# Varying a minibinder against a Campylobacter DUF493 protein

The starting design is a 77-residue minibinder that meets its target with three helices, a strand and nearby loops. The target is a DUF493 domain-containing protein from Campylobacter ureolyticus, or possibly one domain of it.

Target sequence: MASMCDLKKSPEISYPTLWSYRVILNGDEKIIKKALKGLDIEILPSNKTANLNSYKVSLMVNSKQERDEIFQKLSKISKFVL

Starting design: SEIEYVEVYIAMVKRYLNFLEKMPPEEAIEFLGDDVSFTQDGGIELRFNLKNVEAEKKRFKKMLSELEEILSRLRSQ

Structure prediction before any mutation:
């Protein structure tokens, strides 16, 4: 059951599309909202440690370029973006 | 496009490998639990089990190699 078989089940990304990021940072959702100011986002908190919080950040993206721009904005404030 | 889909999958696998390489397993388990998944619309899903990080890293490295080969073939068409 190779993971490559899963690749062919969804062969194409069509915009606009819902996109999600797992954001891992030292901070809370206020930092995420500031970084993505003006965008209609959904933020769902997840697990945390003493130093790090995890959030699932979801929004509709209109293009690959917008998706990449949002990734870059989140990466600037985060230890990891998945 | 199929190329973009494969590029996204490769990017996700690379991000997870970087996470697994940099987070101590015990801290990651405390933070995320031991069974972690991430799903995108369009059916792209990556799962990993933090109880055996070395096995997961090996699995993702193999997956990355296979995806890179697929991408190479798609770009040659």
């Amino acid at each position: 059951m190779a993971s490559m078989c899963d690749l062919k089940k969804s062969p194409e990304i069509s915009y606009p599309t819902l996109w999600s990021y797992r954001v891992i940072l030292n901070g809370d959702e206020k930092i995420i909202k500031k970084a993505l100011k003006g965008l209609d986002i959904e933020i769902l908190p997840s697990n945390k440690t003493a130093n790090l919080n995890s959030y699932k950040v979801s929004l509709m993206v209109n293009s690959k370029q917008e998706r990449d721009e949002i990734f870059q904005k989140l990466s600037k404030i985060s230890k990891f973006v998945l | 496009s199929e190329i973009e889909y494969v590029e996204v999958y490769i990017a996700m696998v690379k991000r997870y490998l970087n996470f697994l390489e940099k987070m101590p397993p015990e801290e990651a388990i405390e933070f995320l639990g031991d069974d972690v998944s991430f799903t995108q619309d369009g059916g792209i899903e990556l799962r990993f089990n933090l109880k055996n990080v070395e096995a997961e890293k090996k699995r993702f490295k193999k997956m990355l190699s296979e995806l890179e080969e697929i991408l190479s073939r798609l770009r040659s068409q």

Along the binder's first helix, Glu4 pairs with target Arg67, Val8 rests against target Ile13 and Trp19, and Phe19 meets target Ile24, Phe80 and Leu82. From the second helix, Phe31 lies against the target's Asn47 to Ser54 stretch. The binder's strand places Gln40 beside target Trp19 and Ser20, while the third helix covers target Met4 and Leu7.

Every structure and binding effect here is computed, not measured. Each mutant is compared with the template, meaning the best design so far.

## E2D

After E2D, the interface is predicted to be about as stable as before. Binder Glu2, early in the first helix, has no lasting target contact, and the shorter aspartate only grazes target Ser10. The template keeps Glu2.

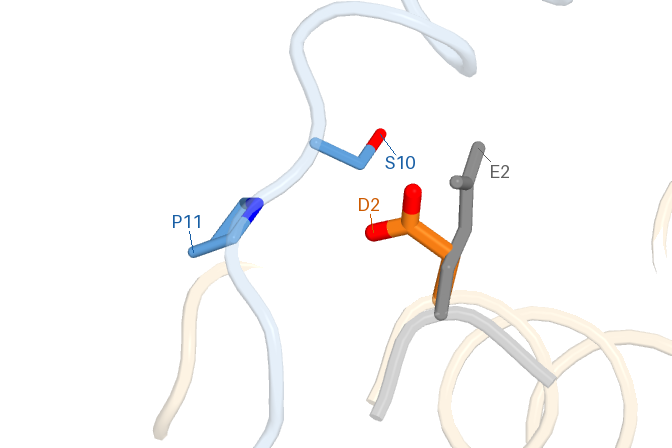
E2D near target Ser10 and Pro11, with the old side chain in gray, the new one in orange and target residues in blue. Only one of the repeated predictions is pictured each time, with dashes for its possible hydrogen bonds; the discussion ignores those that don't recur across predictions.

## R15M

With R15M, predicted binding appears diminished. Arg15, in the binder's first helix, leans on target Phe71. Methionine keeps that contact and adds target Leu82, so the contacts alone do not explain the loss. Perhaps arginine's positive charge suits the aromatic ring. Arg15 stays.

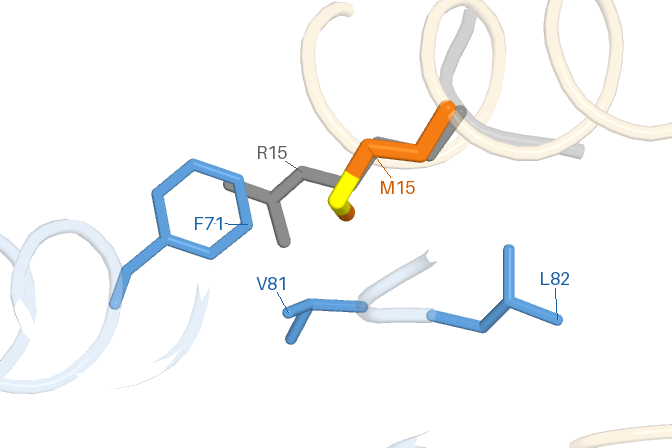
R15M with target Phe71, Val81 and Leu82.

## E4R

The computed effect of E4R is strongly unfavorable for binding. Binder Glu4 nestles against target Ile13, Tyr15 and Lys64, with a hydrogen bond to Tyr15 and a salt bridge to Arg67. Arginine cannot be placed with confidence. A likely reason is that charge reversal replaces attraction with repulsion beside target Lys64 and Arg67. The template retains Glu4.

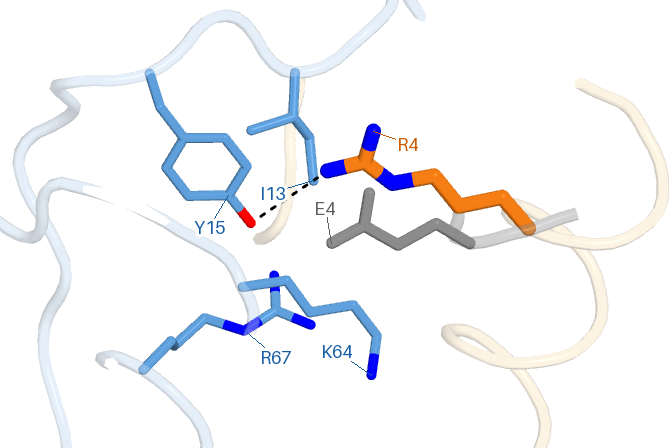
E4R with target Ile13, Tyr15, Lys64 and Arg67.

## Y5K

The modelled interface after Y5K is plausibly as stable as before. Tyr5, in the binder's first helix, lies against target Leu7, Ser10 and Ile13. Lysine gives up Ile13 but still touches the other two and hydrogen-bonds to their backbones. Elsewhere, binder Ser1 gains a backbone hydrogen bond to target Glu12, and binder Arg59 meets target Met1. Gains and losses may cancel, and Tyr5 stays.

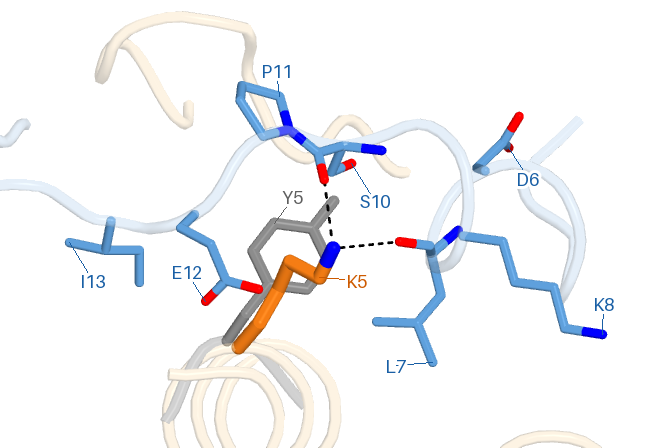
Y5K with target Leu7, Ser10, Glu12, Ile13 and their neighbors.

## F38L

In the presence of F38L, predicted binding appears unaffected. From the binder's strand, Phe38 contacts target Arg22 and Leu82. The smaller leucine keeps only Leu82, while binder Gln40 gains a possibly compensating hydrogen bond to target Trp19. The template is unchanged.

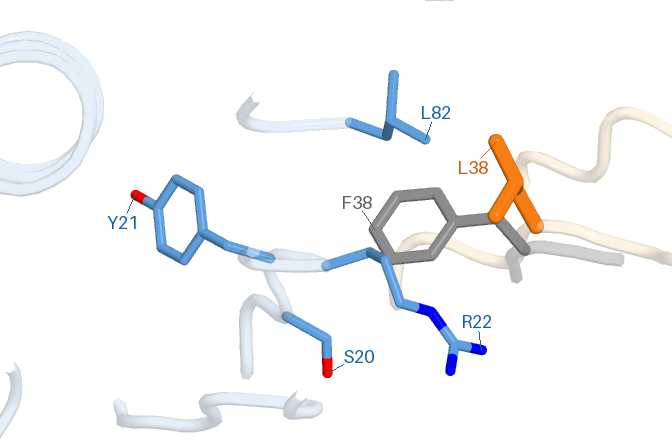
F38L with target Ser20, Tyr21, Arg22 and Leu82.

## E7Q

E7Q is computed to be neutral for binding. Glu7, in the binder's first helix, only brushes target Lys64, and glutamine makes no lasting contact, though binder Glu2 now meets target Pro11. Unlike the charge at position 4, this one seems dispensable. The substitution is not carried forward.

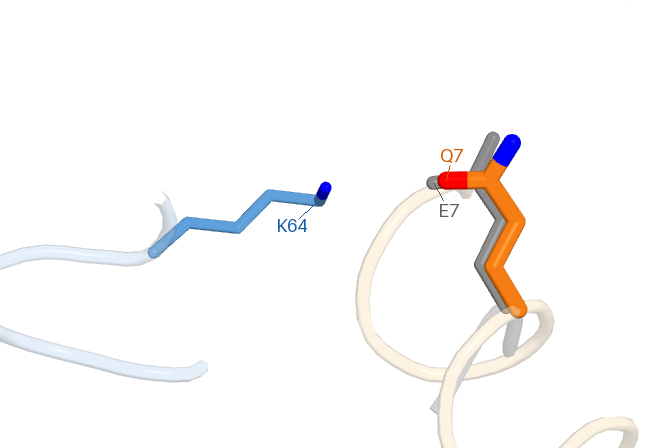
E7Q beside target Lys64.

## M63S

After M63S, predicted interface stability is about the same. Met63, in the binder's third helix, has no consistent target contact in this template, and serine just reaches target Ala2. There seems little to gain or lose, and Met63 remains.

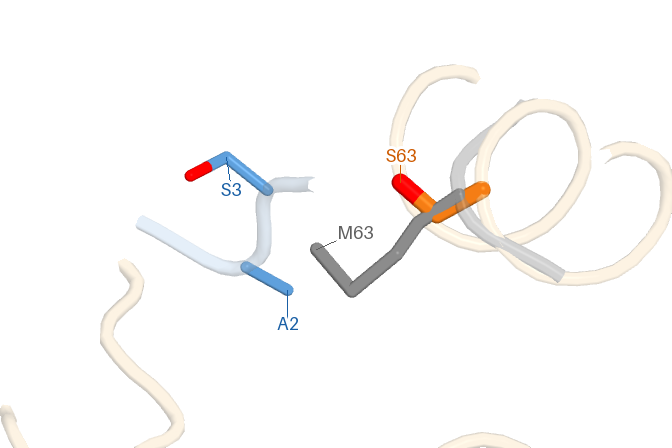
M63S near target Ala2 and Ser3.

## D41N

With D41N, predicted binding appears enhanced. Asp41, in a binder loop, rests against target Leu18. Asparagine instead contacts target Trp19 and hydrogen-bonds to target Thr17. It is nearly the same size but uncharged and able to donate hydrogen bonds, which may suit this target strand better.

Farther away, binder Met23 gains target Leu52, and binder Phe31 trades packing against target Asn47 for a backbone hydrogen bond to target Ser46. This mutant becomes the template.

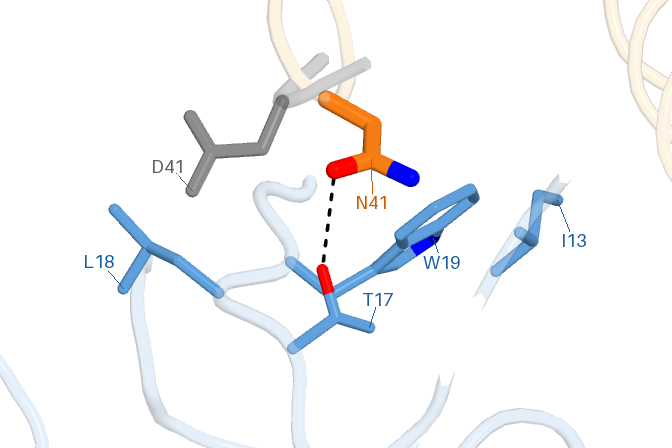
D41N with target Ile13, Thr17, Leu18 and Trp19.

## F38L on the D41N template

Here the computed effect of F38L on binding is neutral. Binder Phe38 now sits against target Ser20, Tyr21 and Lys56. Leucine holds only Lys56, while binder Leu67 picks up target Met4. The ring's wider reach apparently offers little net benefit, and the template stays as it is.

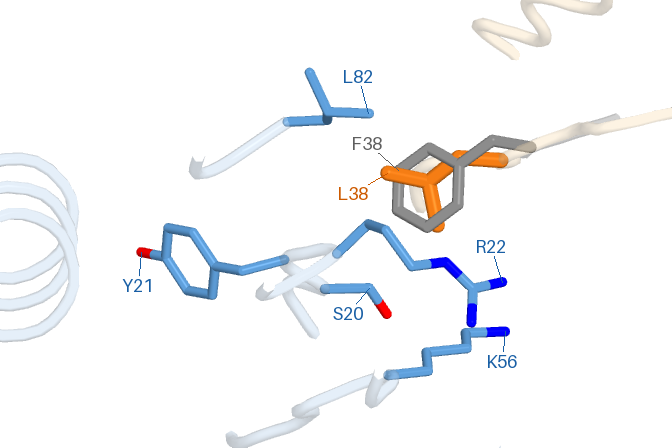
F38L with target Ser20, Tyr21, Arg22, Lys56 and Leu82.

## Y16V

The interface after Y16V is predicted to be more stable. Tyr16, in the binder's first helix, presses on target Leu82, which valine hardly reaches. Meanwhile, binder Phe38 leaves target Ser20 and Tyr21 for Leu82, and binder Phe31 regains its packing against target Asn47.

Since valine itself touches so little, removing the bulky ring may help by letting other side chains settle. The template is now Y16V/D41N.

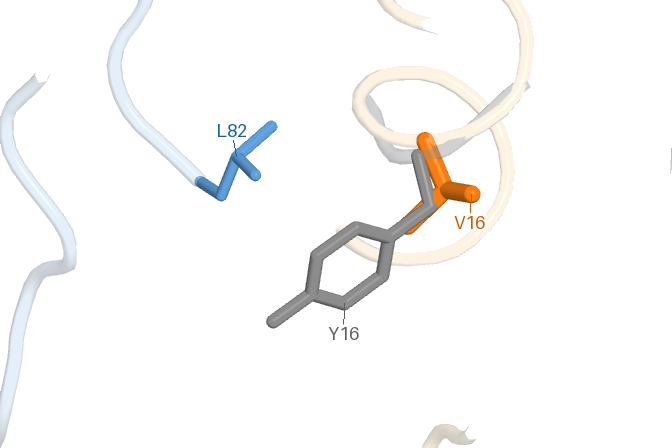
Y16V beside target Leu82.

## F31I

In the presence of F31I, modelled binding appears stronger. In this template, binder Phe31 contacts target Ile24, Asn47, Thr49 and Leu52. Isoleucine keeps Ile24, Thr49 and Leu52, adds Lys48, Asn53 and Ser54, and engages Asn47 through a backbone hydrogen bond.

A compact, branched hydrophobe may fit more comfortably against this target loop and its flanking strands. Phenylalanine makes similar contacts in the starting design, however, so they are only a partial explanation. Ile31 joins the template.

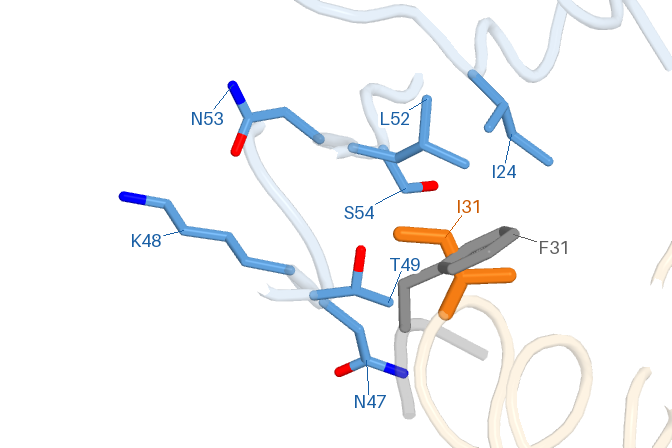
F31I with target Ile24, Asn47, Lys48, Thr49, Leu52, Asn53 and Ser54.

## I31G

I31G is predicted to be highly unfavorable for binding. The broad packing of binder Ile31 shrinks to glancing contacts with target Asn47, Thr49 and Leu52. Glycine probably leaves a cavity and may also loosen the second helix.

Binder Glu4 and Phe19 lose target Lys64 and Leu82, respectively. New contacts, including a salt bridge from binder Glu27 to target Lys79, do not make up the difference. Ile31 stays.

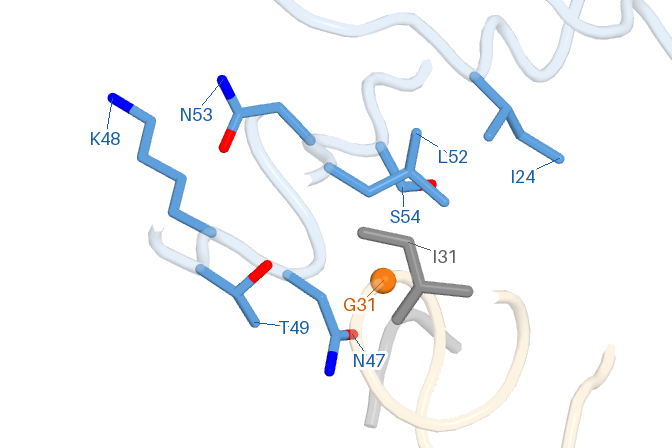
I31G with target Ile24, Asn47, Thr49, Leu52 and their neighbors.

## E2K

After E2K, the modelled interface is about as stable as the template's. Binder Glu2 skims target Leu7 and Ser10, while lysine finds no regular partner. Charge reversal is probably tolerated because this position lies at the fringe of the interface. Glu2 is retained.

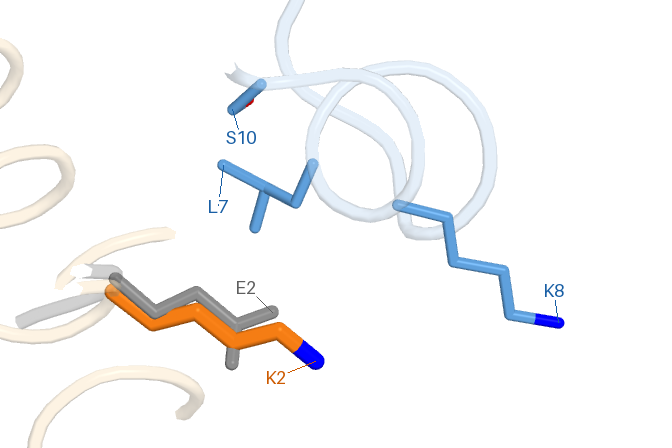
E2K near target Leu7, Lys8 and Ser10.

## F38L on the Y16V/F31I/D41N template

With F38L in this setting, predicted binding appears enhanced. Binder Phe38 contacts target Arg22 and Leu82, and leucine keeps only the latter. Binder Phe19 also loses its contact with target Leu82.

These losses do not explain the gain. The same substitution is neutral on two earlier templates, so its value may depend on Val16, Ile31 or both. Leu38 enters the template.

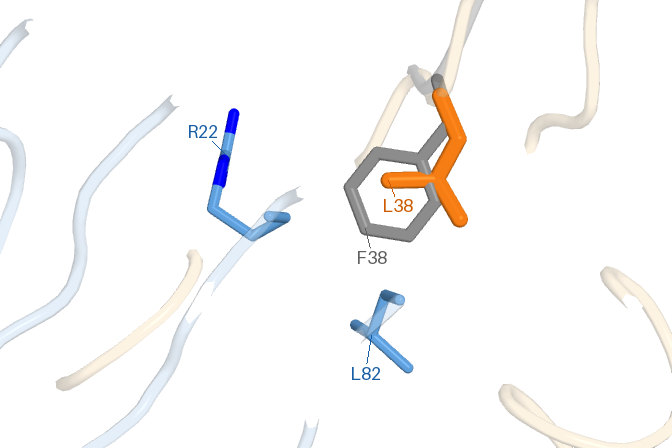
F38L with target Arg22 and Leu82.

## E66I

The predicted effect of E66I on binding is neutral. Glu66, in the binder's third helix, now only grazes target Met4, and isoleucine has no consistent target contact. Binder Tyr9 and Arg15 lose target Leu7 and Leu82, respectively. The added hydrophobic surface seems to go unused, and Glu66 stays.

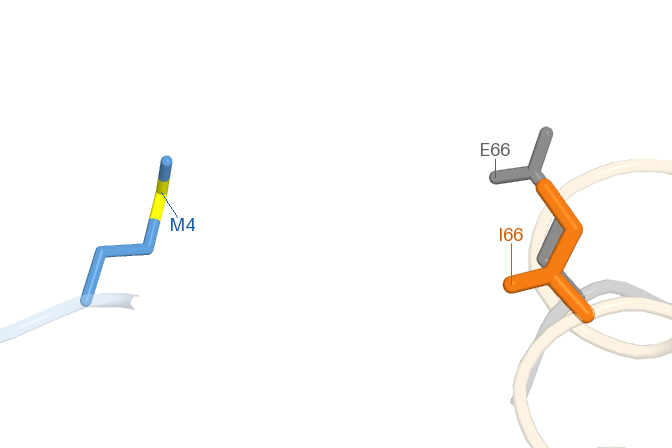
E66I near target Met4.

## E30A

The interface after E30A is expected to be roughly as stable as before. Glu30, in the binder's second helix, lies against target Thr49. Alanine instead makes a backbone hydrogen bond to target Asn47, and binder Arg15 loses target Leu82. The acidic side chain seems optional, but the template keeps it.

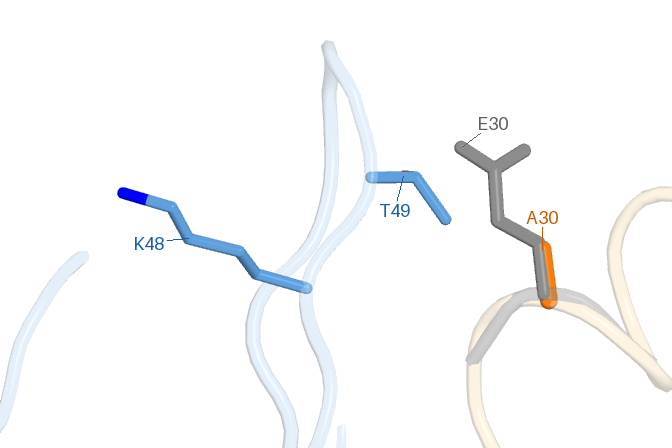
E30A with target Lys48 and Thr49.

## L32H

With L32H, computed binding appears weaker. Leu32, in the binder's second helix, sits against target Arg22 and Ile24. Histidine keeps Ile24 and swaps Arg22 for Ser54, to which it hydrogen-bonds.

Binder Phe19 regains target Leu82, but binder Ile31 loses target Ile24, Lys48 and Asn53. The polar ring may cost more in neighboring packing than its hydrogen bond repays. Leu32 stays.

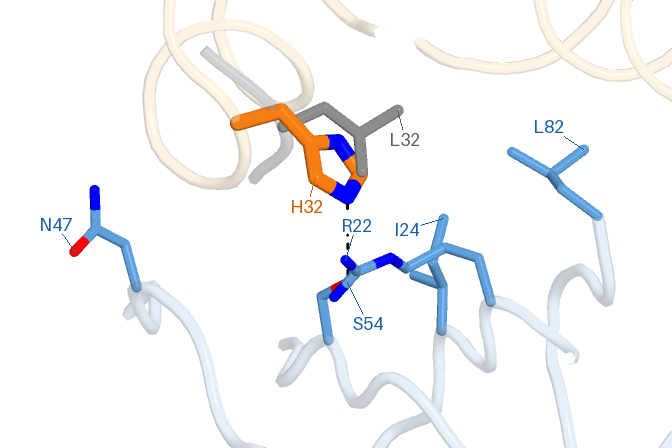
L32H with target Arg22, Ile24, Asn47, Ser54 and Leu82.

## R73K

R73K is predicted to be neutral for binding. At this position in the binder's third helix, neither arginine nor lysine keeps hold of the target, and the charge is preserved. The template retains Arg73.

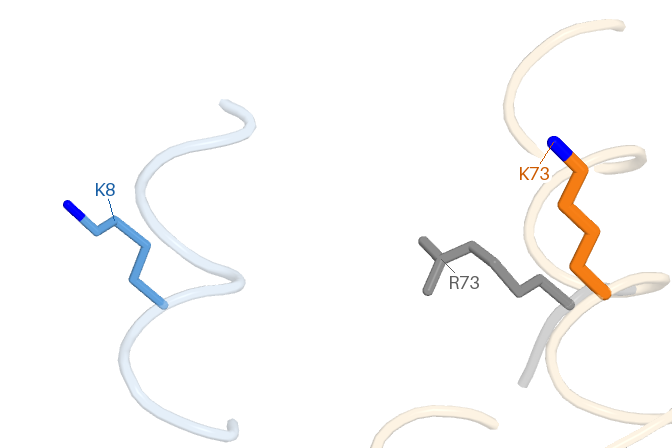
R73K with target Lys8.

## E21S

After E21S, computed interface stability is essentially unchanged. Neither glutamate nor serine engages the target from this spot in the binder's first helix, which probably explains the tolerance. Glu21 remains.

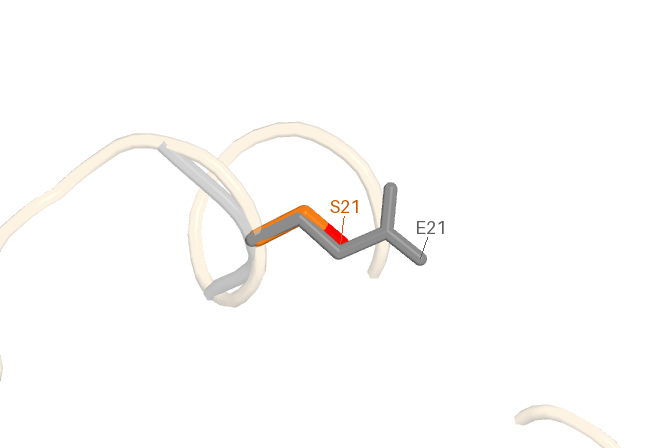
E21S, with no target residue near enough to draw.

## The final design: Y16V/F31I/F38L/D41N

The best design of the series carries Y16V/F31I/F38L/D41N. It is predicted to bind far better than the start, and its interface is modelled with confidence.

Final sequence: SEIEYVEVYIAMVKRVLNFLEKMPPEEAIEILGDDVSLTQNGGIELRFNLKNVEAEKKRFKKMLSELEEILSRLRSQ

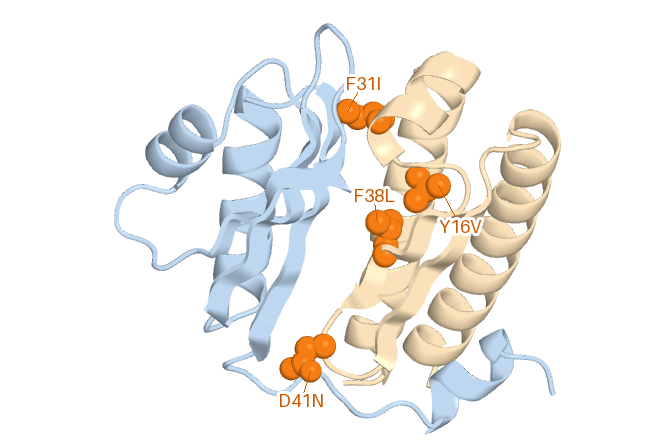
The final complex, with the target in pale blue, the binder in pale orange and the Y16V/F31I/F38L/D41N side chains as orange spheres.

## What this target wants from a binder

The predictions favor an acidic side chain at binder position 4, facing target Tyr15 and Arg67, and a compact hydrophobe at position 31, against target Ile24 and the Lys48 to Ser54 stretch. Next door, leucine is preferred to histidine at position 32. Arginine beats methionine at position 15 beside target Phe71, and a neutral amide beats an acid at position 41 beside target Thr17.

Near target Leu82, the predictions favor smaller aliphatic side chains over aromatic rings at binder positions 16 and 38, although Leu38 helps only on the template carrying the other three substitutions. Binder Val8 and Gln40 against target Trp19, and binder Phe19, Lys22 and Met23 against target Phe80, are present in both the starting and final interfaces, but their preferences are untested.

The changes to avoid are a positive charge at position 4 and glycine at position 31 above all, followed by histidine at 32 and methionine at 15. The substitutions tried at binder positions 2, 5, 7, 21, 30, 63, 66 and 73 make little predicted difference, even when they add hydrogen bonds.